How does an antibody grip a surface where acidic side chains lie among nonpolar ones? Carboxylates need water or a polar partner, while the carbon-rich patches beside them are best covered. Our target, a cell division protein or one domain of it, poses this problem across helices, strands and loops.

Target sequence: MNKCYLSLEITHWVTSALPFRLSCEFSYDTQDPLAVTLLLDSDGERPVRWIFLRELLTEGMAVRSGEGDVAIWPVFDQDGEPSSFRVLLGSDHTALFEIPAEPVEDWLSRTYAMVPLGTELDGVDWDELVQLAE

Starting antibody Fv: VH: DVQLQESGPGLVKPSQSLSLTCTVTGYSITKPAVFNWIRQFPGNKLEWMGYILLYGLTRYNPSLKSRISITRDTSKNQFFLQLNSVTTEDTATYYCAIITLVKSYWGQGTLVTVSA VL: DIVLTQSPTIMSVSPGEKVTLTCSASSSVDSISIYWYQQKPGSSPKVWIYSGSNLYSGVPARFSGSGSGTSYSLTISSMEAEDAASYFCLQLFRTPFTFGGGTKLELK

In silico complex, binder last:
């Protein structure tokens, strides 16, 4: 199986007090093994695609992670247990989403079963990739 | 009921490797938290050495570069530190710690002396 | 690397006095990523304040944390003898995670 999907509803925090529900899809493709894709408003007329490192998501489920236009960090319930995580997107870091942790954790574990950590670049044709980048 | 216990040799010779084990009870090392090694030098300065987390993902302090390796054994609920090519400057109390944004659990620490 | 600077290195305070310990970051961090640890001799560091302003379980109400951007502080409203210890700030905003150099708080 070359691809792995998760569909779920997430929260878009338009302001700190204004939540909106949004459909979303995570996808992983073994042909692009370092990356995950987040498709925002996946059931809507104009879905928005974000692509970022799988490791960034994995790290962000445990502590704050971030690179460029993406920041991810966990959120804890009243008992101090992780319940969700937040994703901050955009060059001005103004688009804030909150996503349930457990479904993403389950999906992420399936992606690591398909392509284990540290093996993502095994079998990559580096000569071909260099030629395409020129 | 969360306990961390560091174990390993307290004396290491220069140029050899320092190896420590953190045994964790009451908390699964497969949970989304960071499982850290932190050391405290004489004079009390604290240095974060690195962590291991979900699926074995590691991050290391650049000051330790290729000398450090952190690994784990999920079946024993343990994680490990290896620090290669030690000098007397690596003499410190070594702690293992579980840190989340809202919780912090530390072992009691183990003194490792690097001396000829 | 984000450098956390704590000064002074040693502070002596009379019982009942208000204490303010400072932690300055070399670049801006999110306040939720700032932690304070208390350490007494012979013991491991203990988290005292987490995510900037939250008191850890069992920490007396006379303690508080505040700050934003590059400037953070831990305040004791009225110094008590049991508060004499070393206090360290820690940032979990970006690896490498870094500690401040600490302030040793002594009772006069």
């Amino acid at each position: 199986m070359n691809k792995c999907y998760l569909s779920l509803e997430i929260t878009h925090w338009v302001t700190s007090a204004l939540p909106f529900r949004l459909s979303c899809e995570f996808s992983y493709d073994t042909q692009d093994p370092l990356a995950v894709t987040l498709l925002l408003d996946s059931d809507g007329e104009r879905p928005v695609r974000w692509i970022f490192l799988r490791e960034l998501l994995t790290e962000g489920m445990a502590v704050r992670s971030g690179e460029g236009d993406v920041a991810i960090w966990p959120v804890f319930d009243q008992d101090g247990e992780p319940s969700s995580f937040r994703v901050l997107l955009g060059s001005d870091h103004t688009a804030l989403f909150e996503i349930p942790a457990e479904p993403v954790e389950d999906w992420l574990s399936r992606t690591y079963a398909m392509v284990p950590l540290g093996t993502e670049l095994d079998g990559v044709d580096w000569d071909e990739l260099v030629q395409l980048a020129e | 009921d969360v306990q961390l216990q560091e174990s390993g040799p307290g004396l290491v010779k220069p140029s050899q490797s320092l190896s420590l084990t953190c045994t964790v009870t009451g908390y699964s090392i497969t949970k989304p938290a960071v499982f850290n090694w932190i050391r405290q030098f004489p004079g009390n300065k604290l240095e974060w050495m690195g962590y291991i987390l979900l699926y074995g993902l590691t991050r290391y302090n650049p000051s330790l570069k290729s000398r450090i390796s952190i690994t784990r054994d999920t079946s024993k609920n343990q994680f490990f530190l290896q620090l290669n090519s030690v000098t007397t400057e690596d003499t410190a109390t070594y702690y293992c710690a579980i840190i989340t944004l809202v919780k912090s659990y530390w072992g009691q620490g183990t003194l490792v002396t690097v001396s000829a | 690397d984000i450098v956390l600077t704590q000064s002074p290195t040693i502070m002596s305070v009379s019982p009942g006095e208000k204490v303010t310990l400072t932690c300055s970051a070399s670049s801006s961090v999110d306040s939720i990523s700032i932690y304070w640890y208390q350490q007494k001799p012979g013991s491991s560091p203990k988290v005292w304040i987490y995510s900037g302003s939250n008191l850890y379980s069992g920490v007396p109400a006379r303690f508080s944390g505040s700050g934003s951007g590059t400037s953070y502080s831990l305040t004791i409203s009225s110094m008590e003898a049991e508060d004499a210890a070393s206090y360290f700030c820690l940032q979990l905003f970006r690896t490498p995670f870094t500690f401040g150099g600490g302030t040793k708080l002594e009772l006069k």

Numbering runs sequentially along each chain. Structures and binding outcomes alike are computed, not measured. Each round modifies the parent sequence, meaning the best design so far.

## Round 1: Heavy-chain L101R

Heavy-chain L101, in CDR-H3, rests against the target's strand residues P74 and F76. The replacement L101R compromises predicted affinity, so the parent stays. Arginine still reaches F76 but loses P74, suggesting that a compact hydrocarbon fits these rings better than a long, charged side chain.

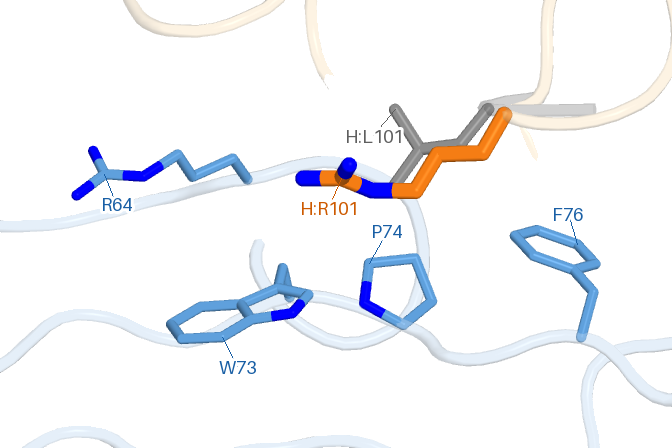
Heavy-chain L101R near target R64, W73, P74 and F76, with the old side chain gray, the new one orange and target residues blue. Only one of the repeated predictions is pictured each time, with dashes for its possible hydrogen bonds; the text goes by what most predictions agree on, which may be fewer bonds.

## Round 2: Heavy-chain T100R and L101D

Both original residues contact target F76, and L101 also meets P74. Benchmarked against the parent, the variant ranks far lower for predicted binding and is dropped. No reliable complex emerges. Charges may be costly on this nonpolar patch, though we cannot apportion blame.

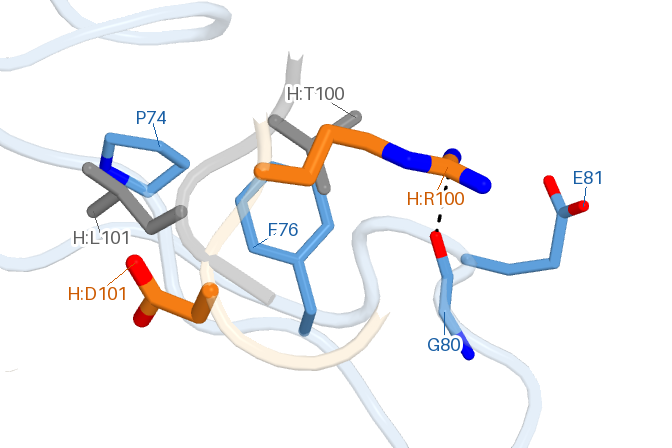
Heavy-chain T100R and L101D with target P74, F76, G80 and E81.

## Round 3: Heavy-chain G56L

Heavy-chain G56, in CDR-H2, only grazes target L117. Modelled binding deteriorates after the replacement, and glycine stays. Leucine gets no better hold on L117, while heavy-chain L53 takes over from L54 against target T58. Perhaps the loop needs glycine's backbone freedom.

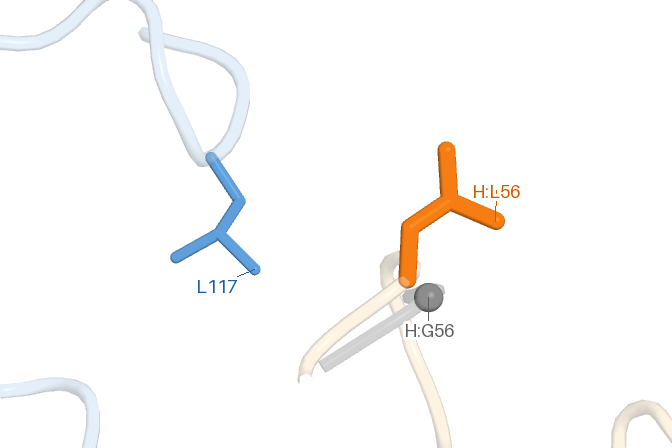
Heavy-chain G56L beside target L117.

## Round 4: Heavy-chain A33R and L57F

Heavy-chain A33 brushes target A62, while L57 nestles among target E55, T58, E59 and L117. For this pair, the model expects binding to fall sharply, so neither is kept. Without a trustworthy pose, crowding by the larger side chains is only a guess.

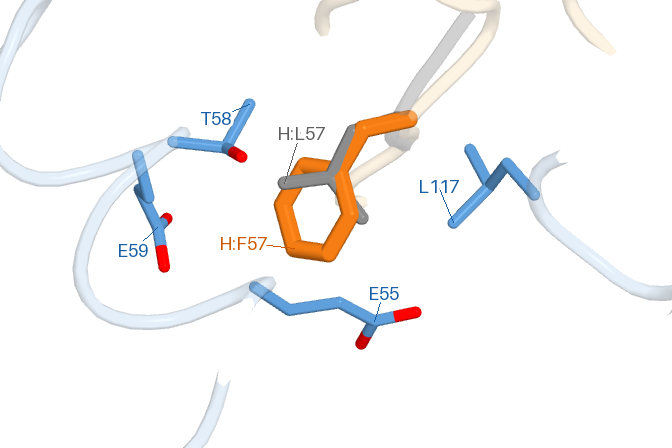
Heavy-chain L57F among target E55, T58, E59 and L117.

## Round 5: Heavy-chain K103L and light-chain T95P

Heavy-chain K103 lies against target G80, and light-chain T95 scarcely reaches target E59. Predicted binding is greatly reduced, and the parent stands. Again the placement is uncertain. Removing a positive charge near target D79 and E81 could matter, as could constraining CDR-L3 with proline.

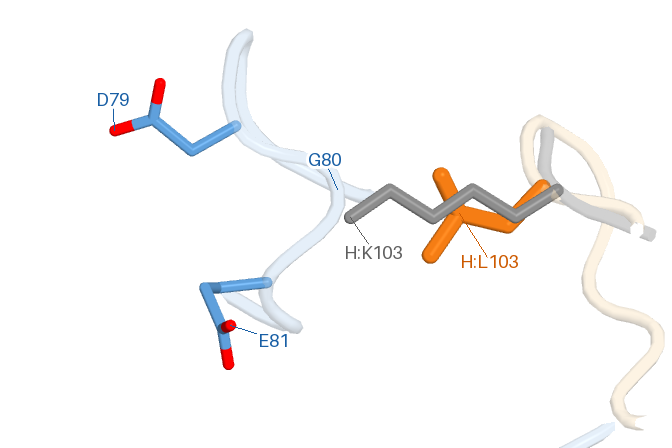
Heavy-chain K103L near target D79, G80 and E81.

## Round 6: Heavy-chain Y55F

Heavy-chain Y55 leans on the target's helical residues T58, S109 and Y112. The prediction marks Y55F as probably a much better binder, and it becomes the parent. Phenylalanine keeps S109 and Y112 and trades T58 for L108. Nearby, heavy-chain L53 gains target A62 and L54 gains target E105. Without a hydroxyl to accommodate, the ring presumably settles into a more nonpolar position.

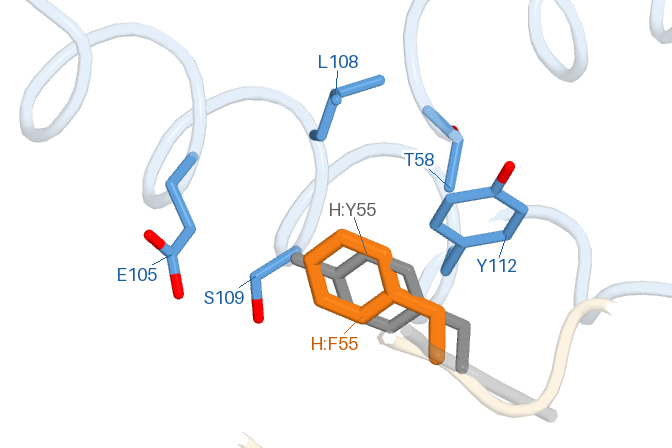
Heavy-chain Y55F with target T58, E105, L108, S109 and Y112.

## Round 7: Heavy-chain P32K and light-chain I32M

Heavy-chain P32 touches target A62 and P82, and light-chain I32 touches target W73. Predicted affinity improves, and both replacements enter the parent. The lysine lies along M61, P82 and E105, forming a salt bridge with E105, whereas the methionine has no lasting contact. Lysine is the likelier contributor, since its carbon stem and charged tip suit this mixed surface, but it is not tested alone.

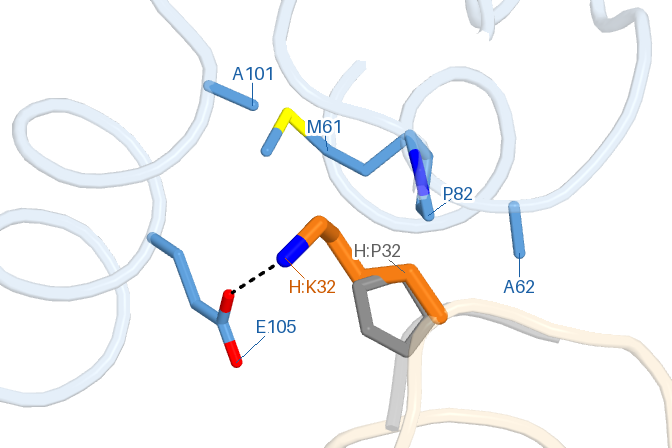
Heavy-chain P32K with target M61, A62, P82, A101 and E105.

## Round 8: Heavy-chain A33V and G56F

Heavy-chain A33 and G56 make only glancing contact with target A62 and L117, respectively. Against the parent, this variant ranks far lower in predicted binding and is discarded. Valine reaches target P82, but heavy-chain K32 loses it. Phenylalanine still only skims L117, and heavy-chain L54 leaves target T58, as in round 3. Heavy-chain V102 gains target G80 and K103 pairs with target E81, yet added bulk apparently displaces more useful contacts.

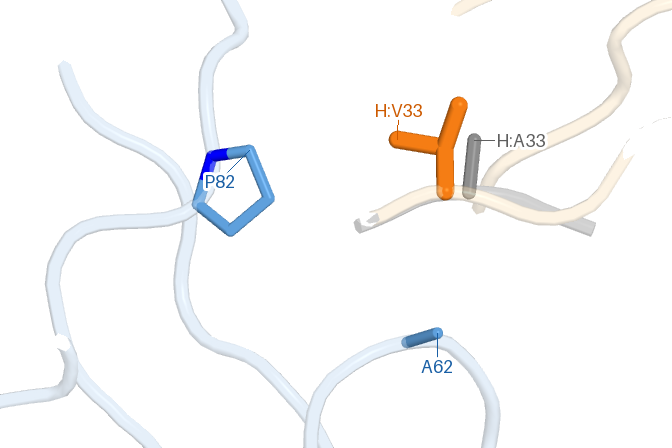
Heavy-chain A33V beside target A62 and P82.

## Round 9: Heavy-chain L53F and light-chain F93P

Heavy-chain L53 contacts target E59 and A62. Light-chain F93 rests on target R64 and hydrogen-bonds to it through the backbone. Computed binding deteriorates markedly, leaving the parent in place. The new phenylalanine meets T58 and E59, while proline touches V63 and R64 without the hydrogen bond. Heavy-chain Y51 loses its packing against E59 and V63, and L57 against E59. Either the bulkier ring or proline's constrained backbone could be responsible.

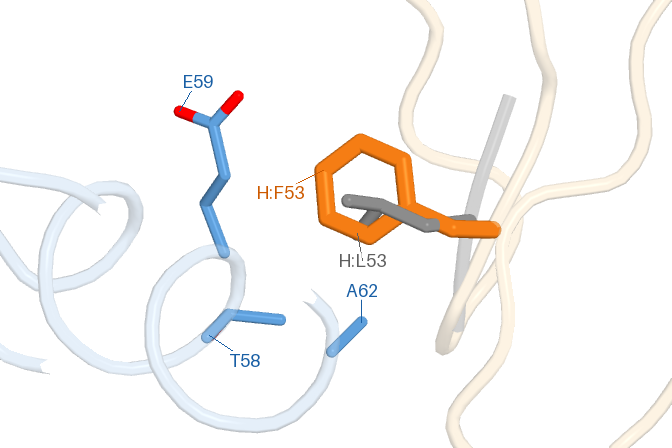
Heavy-chain L53F with target T58, E59 and A62.

## Round 10: Heavy-chain F55Y

In the present parent, heavy-chain F55 contacts target T58, L108, S109 and Y112. With tyrosine restored, the model expects binding to fall, so phenylalanine stays. Tyrosine gains a hydrogen bond to the target's E105 backbone but loses L108, and heavy-chain L54 parts from E105. A new hydrogen bond, it seems, need not repay lost packing and the cost of stripping water from a hydroxyl.

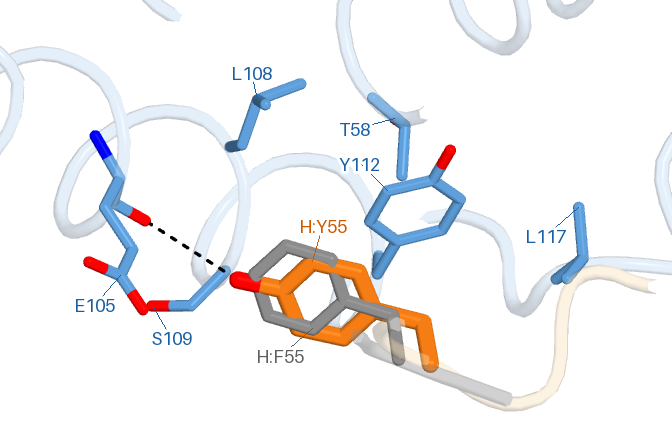
Heavy-chain F55Y with target T58, E105, L108, S109, Y112 and L117.

## Round 11: Heavy-chain V34T and light-chain I34L

Heavy-chain V34 sits against target V63, while light-chain I34 has no persistent target contact. Predicted binding improves, and both replacements are carried forward. Threonine, similar in shape to valine, keeps V63, and the leucine stays off the interface. Heavy-chain F55 shifts from target T58 to E105. These contacts do not explain the gain.

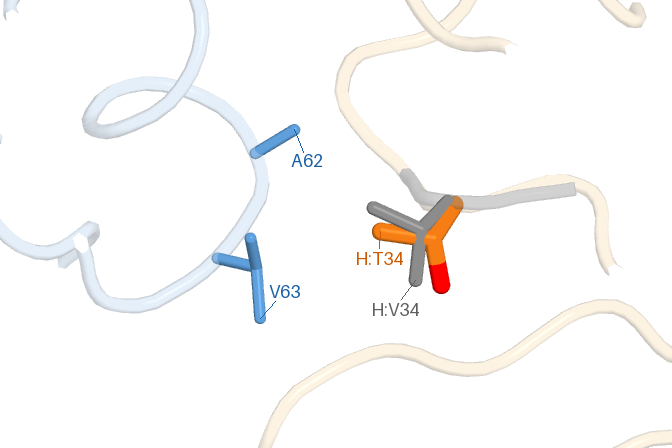
Heavy-chain V34T beside target A62 and V63.

## Round 12: Light-chain L92H

Light-chain L92 lightly brushes target V63 and R64. The prediction reads as a probably neutral change, and the parent is retained. Histidine only grazes V63. Heavy-chain L101 gains target W73 while light-chain F97 loses V63, shifts that may offset each other.

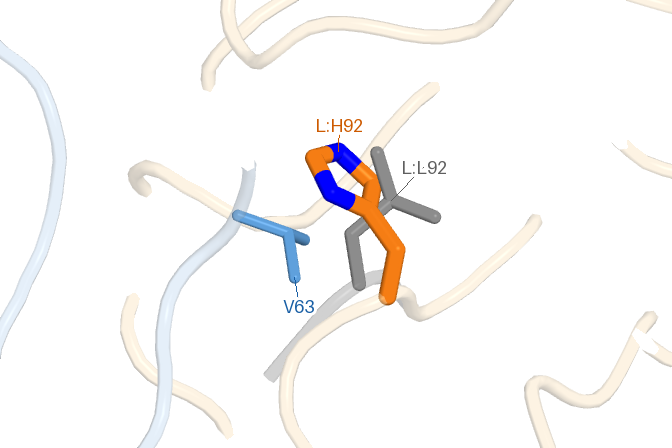
Light-chain L92H beside target V63.

## Round 13: Heavy-chain K32P and K103I

Heavy-chain K32 spans target M61, P82 and E105, and K103 touches target G80. Predicted affinity is compromised, so both lysines stay. Proline retains only P82, forfeiting the E105 salt bridge, and isoleucine finds no stable contact. Losing positive charge beside an acidic surface plausibly hurts, though each replacement's share is unknown.

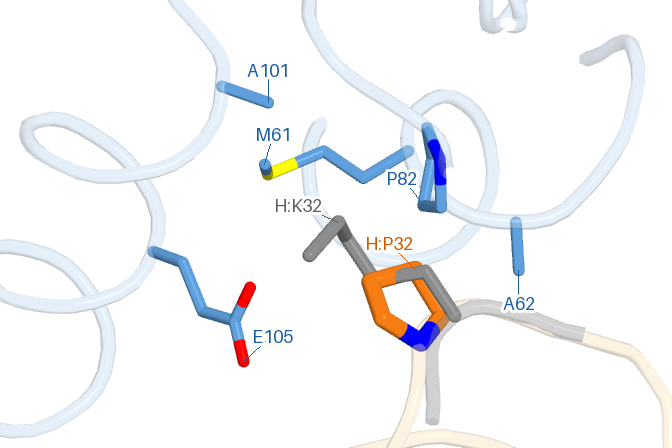
Heavy-chain K32P with target M61, A62, P82, A101 and E105.

## Round 14: Heavy-chain L53V and light-chain F97L

Heavy-chain L53 meets target E59 and A62, and light-chain F97 meets target V63. The variant ranks about equally with the parent for predicted binding and is not adopted. Valine keeps only A62, and leucine no longer holds V63. The lost contacts seem to contribute little.

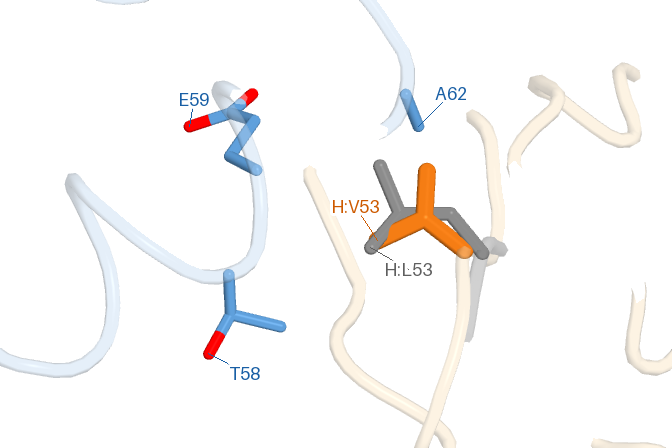
Heavy-chain L53V with target T58, E59 and A62.

## Round 15: Heavy-chain K31R and K32V

Heavy-chain K31 forms a salt bridge with target E81, and K32 with target E105, alongside its packing on M61 and P82. Modelled binding deteriorates, and the parent remains. Arginine preserves the E81 bridge, but valine reaches only A62 and P82, and heavy-chain L54 loses E105. Together with rounds 7 and 13, this points toward lysine at position 32, without isolating it.

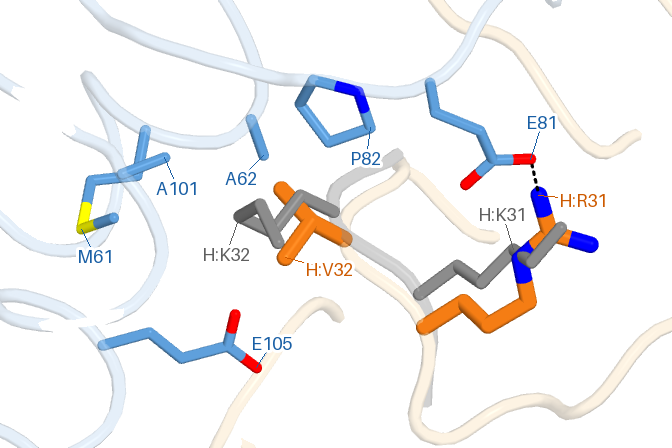
Heavy-chain K31R and K32V with target M61, A62, E81, P82, A101 and E105.

## What the target asks of a binder

The best design comes from round 11 and carries heavy-chain P32K, V34T and Y55F with light-chain I32M and I34L. It is predicted to bind far better than the start, with a confidently modelled interface.

Final sequence: VH: DVQLQESGPGLVKPSQSLSLTCTVTGYSITKKATFNWIRQFPGNKLEWMGYILLFGLTRYNPSLKSRISITRDTSKNQFFLQLNSVTTEDTATYYCAIITLVKSYWGQGTLVTVSA VL: DIVLTQSPTIMSVSPGEKVTLTCSASSSVDSMSLYWYQQKPGSSPKVWIYSGSNLYSGVPARFSGSGSGTSYSLTISSMEAEDAASYFCLQLFRTPFTFGGGTKLELK

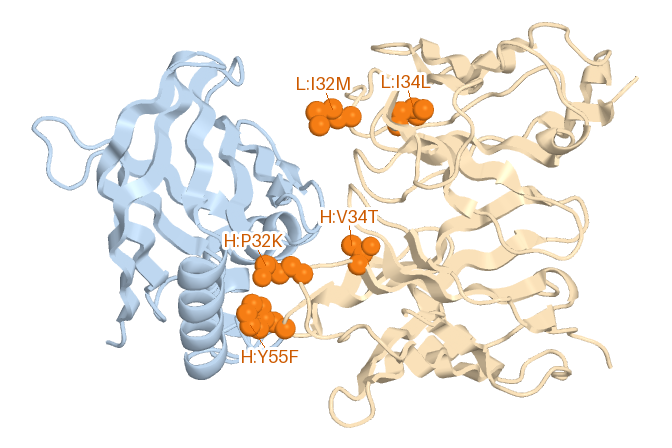
The final complex, with the target pale blue, the binder pale orange and side chains that differ from the start as orange spheres.

The predictions favor nonpolar side chains on the target's nonpolar patches. Heavy-chain F55 against target L108, S109 and Y112 is the clearest case, supported by replacements in both directions. Heavy-chain L101 suits target P74 and F76, while L54 and L57 cover the helix around target T58.

They also favor positive partners for the target's glutamates: heavy-chain K31 for E81 and probably K32 for E105. Heavy-chain R59 pairs with target E55 and E59, heavy-chain Y51 hydrogen-bonds to E59, and light-chain D30 pairs with target R64, although these binder positions are never varied.

On the heavy chain, the predictions argue against tyrosine at 55, charge at 101 and bulk in place of G56. From paired replacements alone, they also counsel caution about enlarging heavy-chain A33, L53 or L57, removing K103, or putting proline at light-chain 93 or 95.